# Redesigning a minibinder against octanoyltransferase

The target was an octanoyltransferase from Alphaproteobacteria, possibly one domain of the full protein. Its site comprised an exposed strand edge, a neighbouring helix and several loops.

Target sequence: MLKTNYKNIEKSIETIISNEIIDYETAINFMEKRVNSVINNENSDLLWLLFHPSIYTYGSTSNKNDFLKTPEIPVIKTNRGGQITYHGPGQRVAYFIINLKHQRKDIKYFISKIEDIAIETLLEFDVNCKSNSDRIGIWATAINNIKLKKEKKIGSIGIRIRKWVSYHGLSININPDLDFFKKINPCGIKDYEATSLKELGVDIKVSEFDKVFIKKFVQKFKY

Starting binder, 64 residues: MRREPARGLERIDLVYGDDPATGIAFLYLLPNDAPDDDPSSPIYVEFDSDDPDFDIALRSLRAE

Folding the sequences together gives this model.
């Protein structure tokens, strides 16, 4: 099921780095099983870094008009919240299966930690980002201290919590094909633009991204 | 089902309640212009209806 390149279990946290592309429904099933075992104290927390194949995902209220053109890749309805979005090679996905009973029982605080990890990771690559009070996500505002004409979305947040155990998480655009984002119109928002590290001129290996990301994760969560 | 402003978030509401049919208490965050029945929230939380920890989770997102 899972193709992993690295596993480390330390202080009730496992880190899995998958460099191969992981089928979306396979990953969802793995997460659901892990959440249940963490709820039952049968397994450790998990940070899982991966990629998905090219897909569009949408919530229960999306309609066919959300596509500007007929999609050439699979479209998957999910129970995940959020508007239609794209996943695919070059978009790094970070799934957080974390028992908040052993951290801090505060959902706002947990969300802010996820945001901080993303923002601080991207800053190590000279991309200034922020979270927004009116639009949940990670928004690039500058590169090499040069302000962008308008902020662009470089990461998405989608988190579920069941009995204090989180799952799903965060995606960050390293170098996906941004044309897939141009073919959707989530909720009719016309000023939405996606970007990536590559589009901003940052050309890095996934391993370089993962090392920084895991370092920031370890600084934010106590294990 | 109730709906109120979320702590520290401008145009985002906290929606919460419980479902007697499933015995699940839930909360989620929605843009304030989204319909109540939209399950497409980026943040979704659930507990058993009788779990006192649901109130702790709810308070962590309430504006008060």
């Amino acid at each position: 099921m899972l193709k992993t390149n690295y596993k480390n279990i330390e202080k009730s946290i496992e880190t899995i780095i998958s460099n191969e592309i992981i089928d979306y429904e396979t990953a969802i099933n793995f997460m659901e099983k892990r959440v249940n075992s963490v709820i039952n104290n049968e397994n450790s927390d998990l940070l899982w870094l991966l990629f998905h194949p090219s897909i569009y995902t949408y919530g229960s209220t999306s309609n066919k008009n959300d596509f500007l053109k007929t999609p050439e890749i699979p479209v998957i309805k999910t129970n995940r919240g959020g508007q239609i979005t794209y996943h695919g090679p070059g978009q790094r996905v970070a799934y957080f299966i974390i028992n908040l009973k052993h951290q801090r029982k505060d959902i706002k605080y947990f969300i802010s930690k996820i945001e901080d990890i993303a923002i601080e990771t991207l800053l190590e690559f000279d991309v200034n980002c922020k979270s927004n009070s009116d639009r949940i996500g990670i928004w690039a505002t500058a590169i090499n201290n040069i302000k962008l004409k308008k902020e662009k979305k470089i990461g998405s947040i989608g988190i579920r919590i069941r009995k204090w155990v989180s799952y799903h998480g965060l995606s960050i655009n390293i170098n996906p094909d941004l044309d897939f984002f141009k073919k959707i119109n989530p909720c009719g928002i016309k000023d939405y633009e996606a970007t990536s590290l590559k589009e901003l001129g940052v050309d890095i290996k996934v391993s370089e991204f993962d090392k920084v990301f895991i370092k920031k994760f370890v600084q934010k969560f106590k294990y | 089902m109730r709906r109120e402003p979320a702590r520290g978030l401008e145009r985002i509401d906290l929606v919460y309640g419980d479902d007697p049919a499933t015995g699940i208490a839930f909360l989620y965050l929605l843009p304030n212009d989204a319909p109540d029945d939209d399950p497409s929230s980026p943040i979704y939380v659930e507990f058993d209806s009788d779990d006192p920890d649901f109130d702790i989770a709810l308070r962590s997102l309430r504006a008060e």

The binder's fourth strand paired with target Ile159 to Lys163, while its helix lay against target Ile107 and Trp164. All structures and binding effects here were model predictions, and experiments might show otherwise.

## Round 1: p.Leu29Met + p.Ile56Met + p.Ala57Leu

Binder strand residue Leu29 grazed target Ile136. In the helix, Ile56 and Ala57 touched target Trp164, with Ala57 also meeting Ile107. The swaps brought a large predicted loss against the starting design. Met29 grazed target Lys108, Met56 lost steady contact, and Leu57 kept both partners. The helix face may have had little room for bulk.

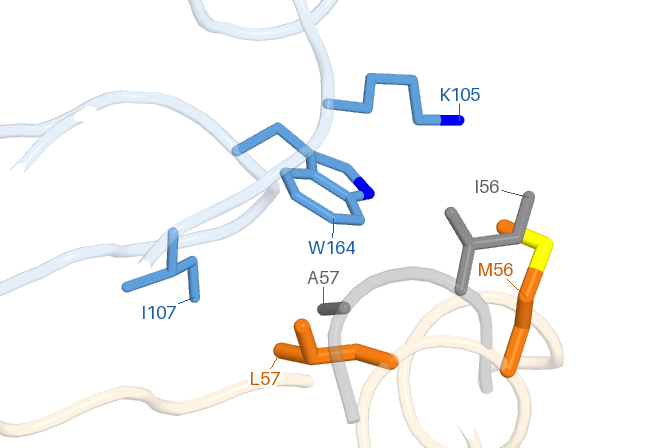
Swaps p.Ala57Leu + p.Ile56Met near target Ile107 and Trp164, with old side chains gray, new ones orange and target residues blue. In every panel, a dashed line is a polar contact in that particular model; the discussion ignores those that don't recur across predictions.

## Round 2: p.Ser40Gln + p.Ile43Leu + p.Ser60Tyr

Binder loop residue Ser40 touched target Gly82, and strand residue Ile43 met target Ile111 and Ile159. Helix residue Ser60 hydrogen-bonded to target Ile107's backbone. This variant was expected to be a weaker binder than the start. Gln40 made only glancing contacts and Leu43 added target Ile107. Tyr60 lost the hydrogen bond, which probably suited a short hydroxyl side chain.

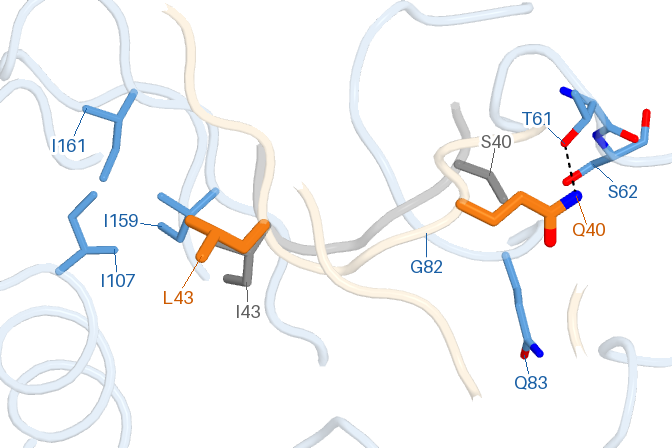
Swaps p.Ile43Leu + p.Ser40Gln near target Gly82, Ile107 and Ile159.

## Round 3: p.Ser40Asp + p.Pro42Arg + p.Glu46Ile

The binder's Ser40, loop Pro42 and strand Glu46 rested on target Gly82, Ile136 and Arg162, respectively. A large predicted loss followed. Asp40 shifted to target Gln83, and Arg42 and Ile46 preserved backbone pairing, but Ile46 left target Arg162. Removing an acid beside this basic strand may have hurt.

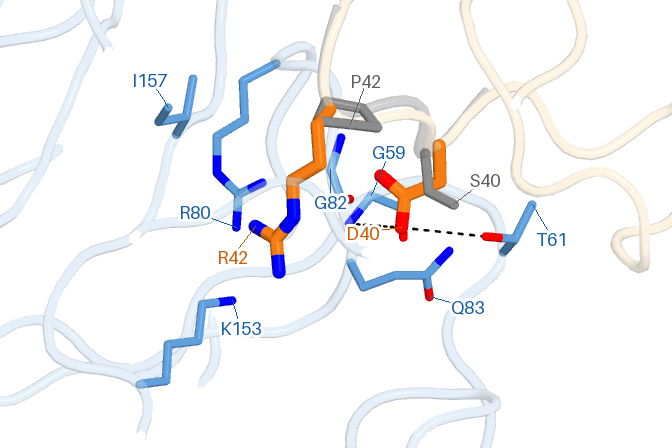
Swaps p.Pro42Arg + p.Ser40Asp near target Gly82, Gln83 and Ile157.

## Round 4: p.Pro39Asp + p.Pro42Asp + p.Asp53Glu

Binder Pro39 brushed the target loops around Thr61 and Gly81, Pro42 touched target Ile136, and helix residue Asp53 bonded to target Lys105 and Trp164. The result was a predicted gain, and all three swaps were carried forward.

Asp39 remained peripheral, Asp42 met target Gly82 while retaining its backbone bond to Ile159, and Glu53 kept its predecessor's salt bridge and hydrogen bond. Removing two prolines may have let the loop settle, though no swap was tested alone.

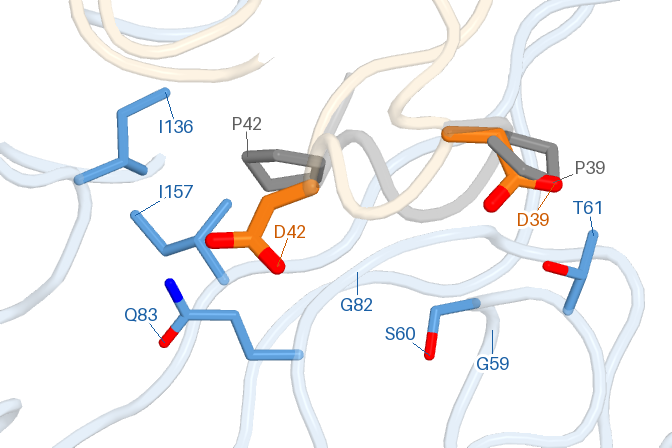
Swaps p.Pro42Asp + p.Pro39Asp near target Thr61, Gly82 and Ile136.

## Round 5: p.Ser40Thr + p.Glu46Met + p.Leu61Thr

In the updated binder, Ser40 shared a backbone bond with target Gln83, Glu46 formed a salt bridge with target Arg160, and helix residue Leu61 covered target Ile107 and Lys108. The variant was expected to be a much weaker binder. Thr40 lost its bond, Met46 the bridge, and binder Thr61 the lysine contact. Both polar pairing and helix packing probably suffered.

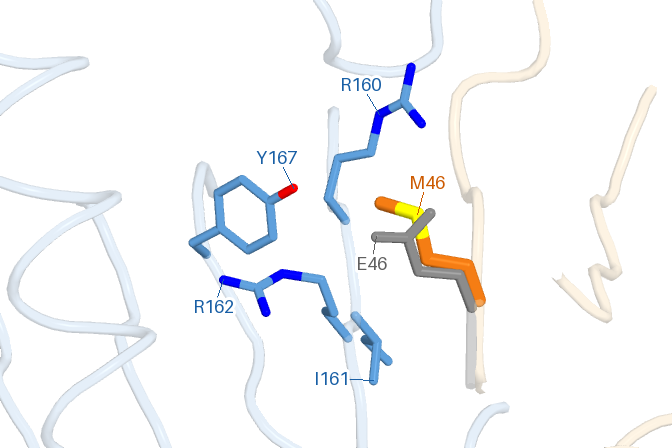
Swap p.Glu46Met beside target Arg160 and Arg162.

## Round 6: p.Leu9Tyr + p.Val45Met + p.Glu46Phe

Binder loop residue Leu9 touched target Lys108, strand residue Val45 nestled against target Ile107 and Ile161, and Glu46 paired with target Arg160. The predicted loss was large, and the binder could not be placed reliably. Crowding at position 45 and the missing glutamate were possible causes.

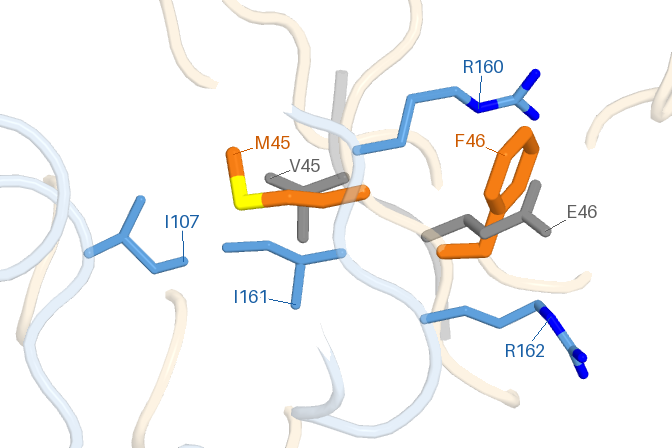
Swaps p.Glu46Phe + p.Val45Met with target Ile107, Arg160 and Ile161.

## Round 7: p.Ser41Phe + p.Phe47Tyr + p.Glu53Gln

The binder's Ser41 shared a backbone bond with target Gly82, Phe47 lay on target Lys163 and Trp164, and Glu53 bridged to target Lys105. Together the swaps gave a large predicted loss. No dependable arrangement emerged to explain it, although neutral glutamine could not have kept the salt bridge.

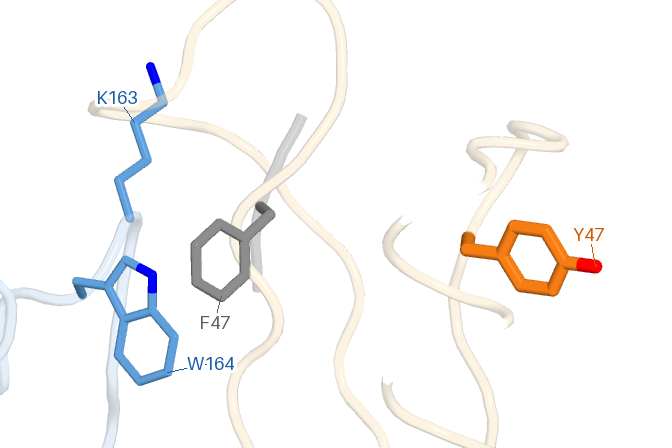
Swap p.Phe47Tyr, overlaid on the earlier pose, beside target Lys163 and Trp164.

## Round 8: p.Leu9Tyr + p.Arg11Gly + p.Ser41Ala

Binder loop residues Leu9, Arg11 and Ser41 contacted target Lys108, Asp134 and Gly82, respectively. This variant was expected to be a stronger binder and became the best design so far.

Tyr9 spanned target Lys108 and Ser133, Gly11 made a backbone bond with that serine, and neighbouring Ile12 gained target Ser133 and Arg135. Ala41 had no lasting contact. Glycine's flexibility may have let the binder follow the target loop more closely, but the credit belonged to the combination.

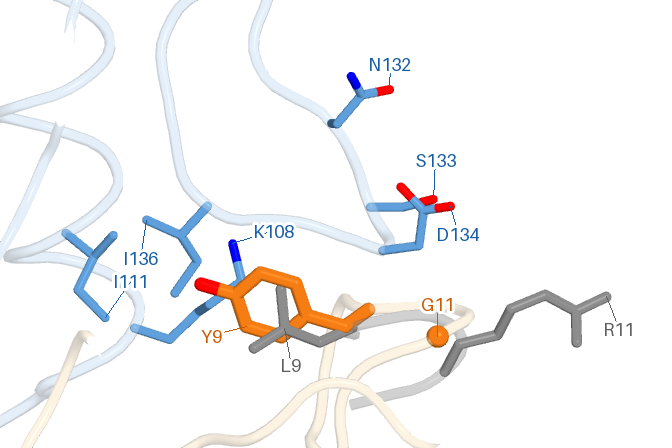
Swaps p.Leu9Tyr + p.Arg11Gly near target Lys108, Ser133 and Asp134.

## Round 9: p.Tyr9Ser + p.Asp42Ser + p.Ser60Thr

Binder Tyr9 leaned on target Lys108 and Ser133, while Asp42 and Ser60 bonded to the backbones of target Ile159 and Ile107. The swaps produced a predicted loss. Ser9 and Ser42 added hydrogen bonds to target Lys108 and Ile157, and Thr60 kept serine's contacts. However, binder Glu10 left target Ser133, suggesting that the tyrosine ring had supported the loop.

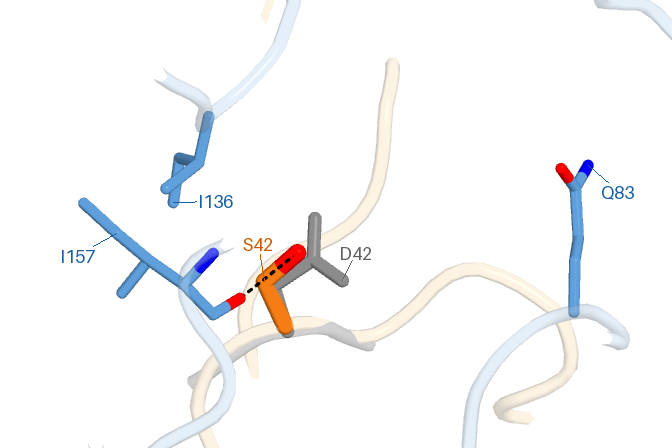
Swap p.Asp42Ser near target Gln83, Ile136 and Ile157.

## Round 10: p.Glu10Tyr + p.Ile12Ala + p.Leu61Ile

The binder's Glu10 shared a backbone bond with target Ser133, strand residue Ile12 covered target Ser133 to Ile136, and Leu61 touched target Ile107 and Lys108. A weaker binder was expected. Ile61 retained both partners, but Ala12 lost steady contact, and the backbone bonds from positions 10 and 11 disappeared. Alanine was probably too small to anchor this segment.

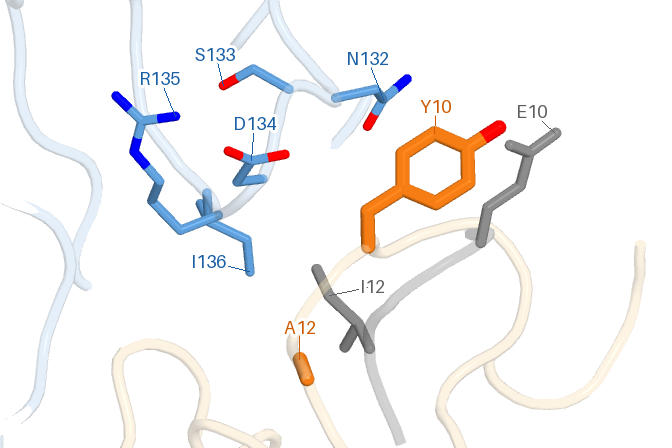
Swaps p.Ile12Ala + p.Glu10Tyr along target Asn132 to Ile136.

## Round 11: p.Ala41Glu + p.Ile43Ala + p.Ala57Ser

Binder Ala41 had no stable partner, Ile43 sat among target Ile111, Ile136 and Ile159, and Ala57 touched target Trp164. The outcome was a large predicted loss. Glu41 gained a salt bridge with target Arg160, but Ala43 reached only target Ile159 and Ser57 made faint contact. Lost hydrophobic packing likely outweighed the new charge pair.

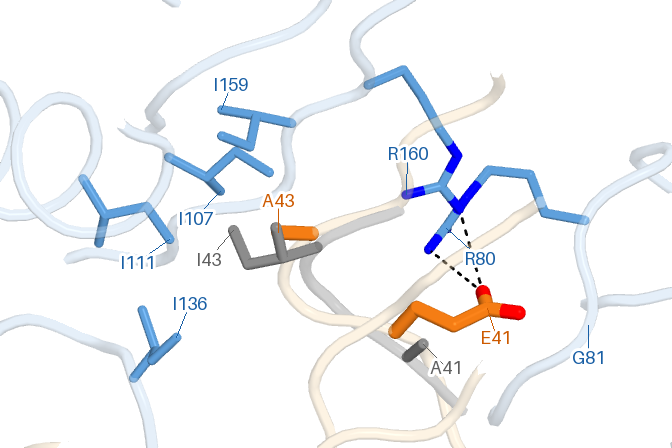
Swaps p.Ile43Ala + p.Ala41Glu near target Ile111, Ile159 and Arg160.

## Round 12: p.Ile43Leu + p.Glu46His + p.Ser60Lys

Binder Ile43 occupied the target's isoleucine cluster, Glu46 paired with target Arg160, and Ser60 bonded to target Ile107. This combination was expected to bind much more weakly. Leu43 traded target Ile136 for Ile107, His46 lost the salt bridge, and Lys60 lost the hydrogen bond. Those missing polar links plausibly contributed.

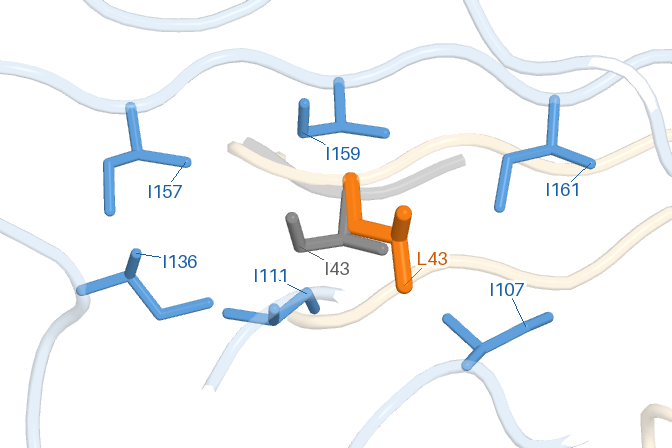
Swap p.Ile43Leu among target Ile107, Ile111, Ile136 and Ile159.

## Round 13: p.Ile12Met + p.Asp39Glu + p.Val45Leu

The binder's Ile12 covered target Ser133 to Ile136, Asp39 by now hydrogen-bonded to target Thr61, and Val45 met target Ile107 and Ile161. A large predicted loss resulted. Met12 lost target Ser133 and Arg135, Glu39 lost the threonine bond, and Leu45 kept its partners. Length and branching apparently mattered even with similar chemistry.

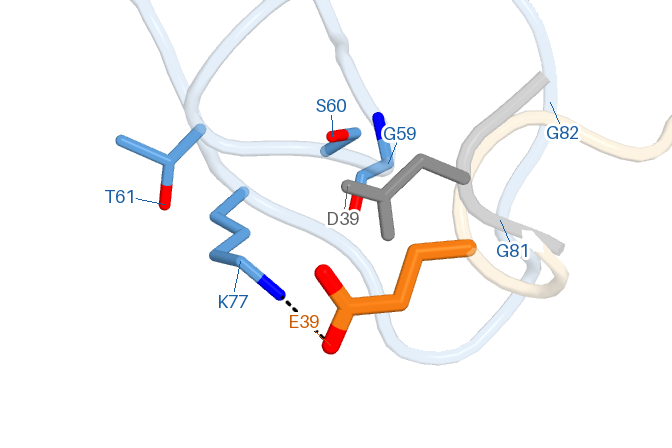
Swap p.Asp39Glu near target Ser60, Thr61 and Gly82.

## Round 14: p.Tyr44Arg + p.Glu46Arg + p.Ser60Ala

Binder Tyr44 and Glu46 paired with the target strand and contacted its Arg160, while binder Ser60 bonded to target Ile107. The predicted loss was large. The binder adopted a different pose, with Arg44 and Ala60 lacking steady contacts and Arg46 bridging to target Asp134. The target's basic strand probably repelled the new arginines.

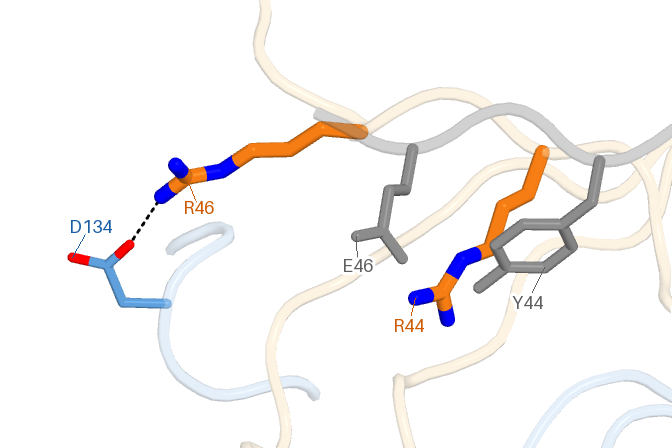
Swaps p.Glu46Arg + p.Tyr44Arg near target Asp134, with the old binder overlaid on the new pose.

## Round 15: p.Gly11Arg + p.Asp39Pro + p.Glu53Asp

Binder Gly11 bonded to target Ser133, Asp39 to target Thr61 and Gly82, and Glu53 to target Lys105 and Trp164. Restoring their starting residues caused a large predicted loss and left the binder's placement uncertain. At least one of those earlier swaps presumably mattered in this background.

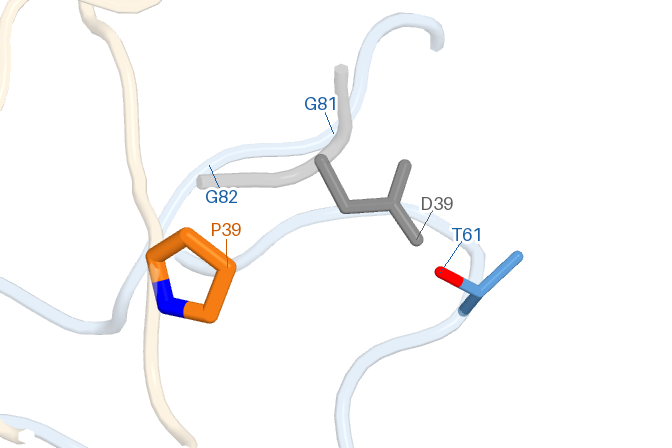
Swap p.Asp39Pro, overlaid on the earlier pose, near target Thr61 and Gly82.

## Round 16: p.Asp42Asn + p.Val45Ile + p.Glu53Ile

The binder's Asp42 paired with target Ile159, Val45 touched target Ile107 and Ile161, and Glu53 engaged target Lys105 and Trp164. A much weaker binder was expected, and no trustworthy complex emerged. Isoleucine's inability to replace Glu53's polar bonds offered one possible reason.

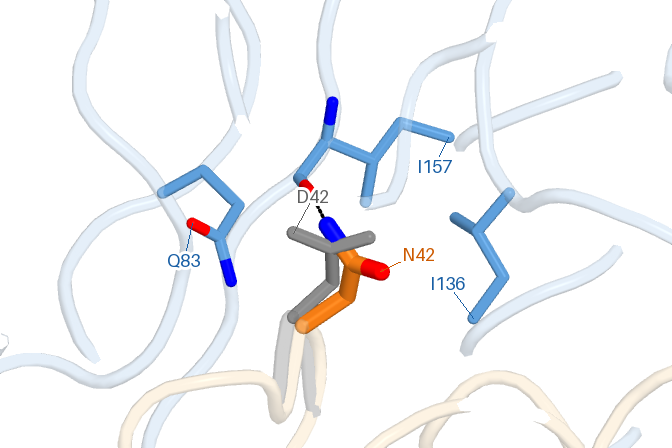
Swap p.Asp42Asn with target Gln83, Ile136 and Ile157.

## Round 17: p.Tyr9Asn + p.Glu46Asp + p.Ala57Val

Binder Tyr9 rested on target Lys108 and Ser133, Glu46 bridged to target Arg160, and Ala57 touched target Trp164. These swaps gave a large predicted loss. Asn9 hydrogen-bonded to tyrosine's former partners, and Asp46 and Val57 kept their contacts, so local changes explained little. Elsewhere, binder Arg7 lost its bridge to target Asp106 and Glu10 left target Ser133, perhaps reflecting a displaced loop.

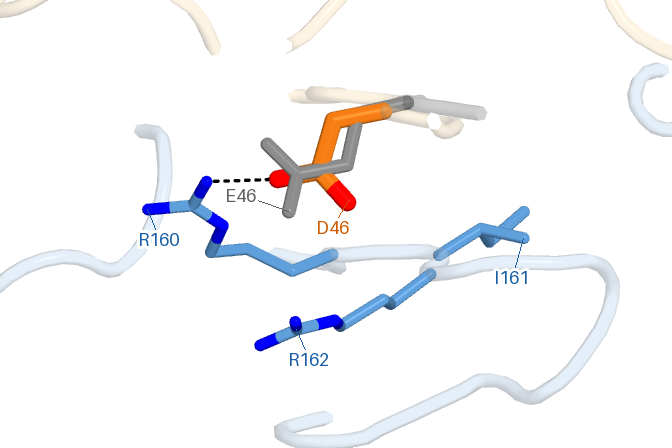
Swap p.Glu46Asp beside target Arg160 and Arg162.

## The final design

The best design came from round 8 and carried p.Leu9Tyr + p.Arg11Gly + p.Pro39Asp + p.Ser41Ala + p.Pro42Asp + p.Asp53Glu. It was expected to be a much stronger binder than the start.

Final sequence: MRREPARGYEGIDLVYGDDPATGIAFLYLLPNDAPDDDDSADIYVEFDSDDPEFDIALRSLRAE

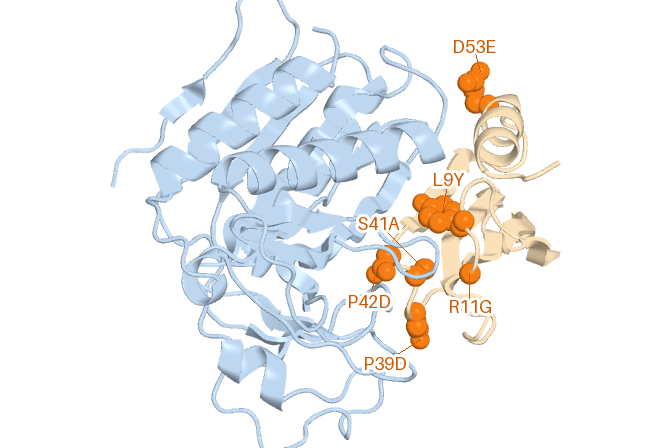
The final complex, with the target pale blue, the binder pale orange and side chains changed from the start as orange spheres.

## What the target wanted from a binder

The predictions favored backbone pairing between binder positions 42 to 46 and the target strand. Branched hydrophobic Ile43 and Val45 faced the target's isoleucines, while Tyr44 and acidic Glu46 and Asp48 met its basic residues. On the binder helix, they favored Glu53 beside target Lys105, small Ala57 against target Trp164, a short hydroxyl side chain at 60 and leucine at 61. At the flanks, they favored aromatic Tyr9, flexible Gly11 and bulky Ile12 along the target's Ser133 loop, with aspartates replacing prolines at binder positions 39 and 42.

The predictions disfavored combinations that put arginines opposite the basic strand, shrank binder Ile12 or Ile43, or enlarged Val45 or Ala57. Every replacement of binder Glu46, even aspartate, accompanied a large predicted loss. Because swaps always came in groups, each single-position preference remained an inference.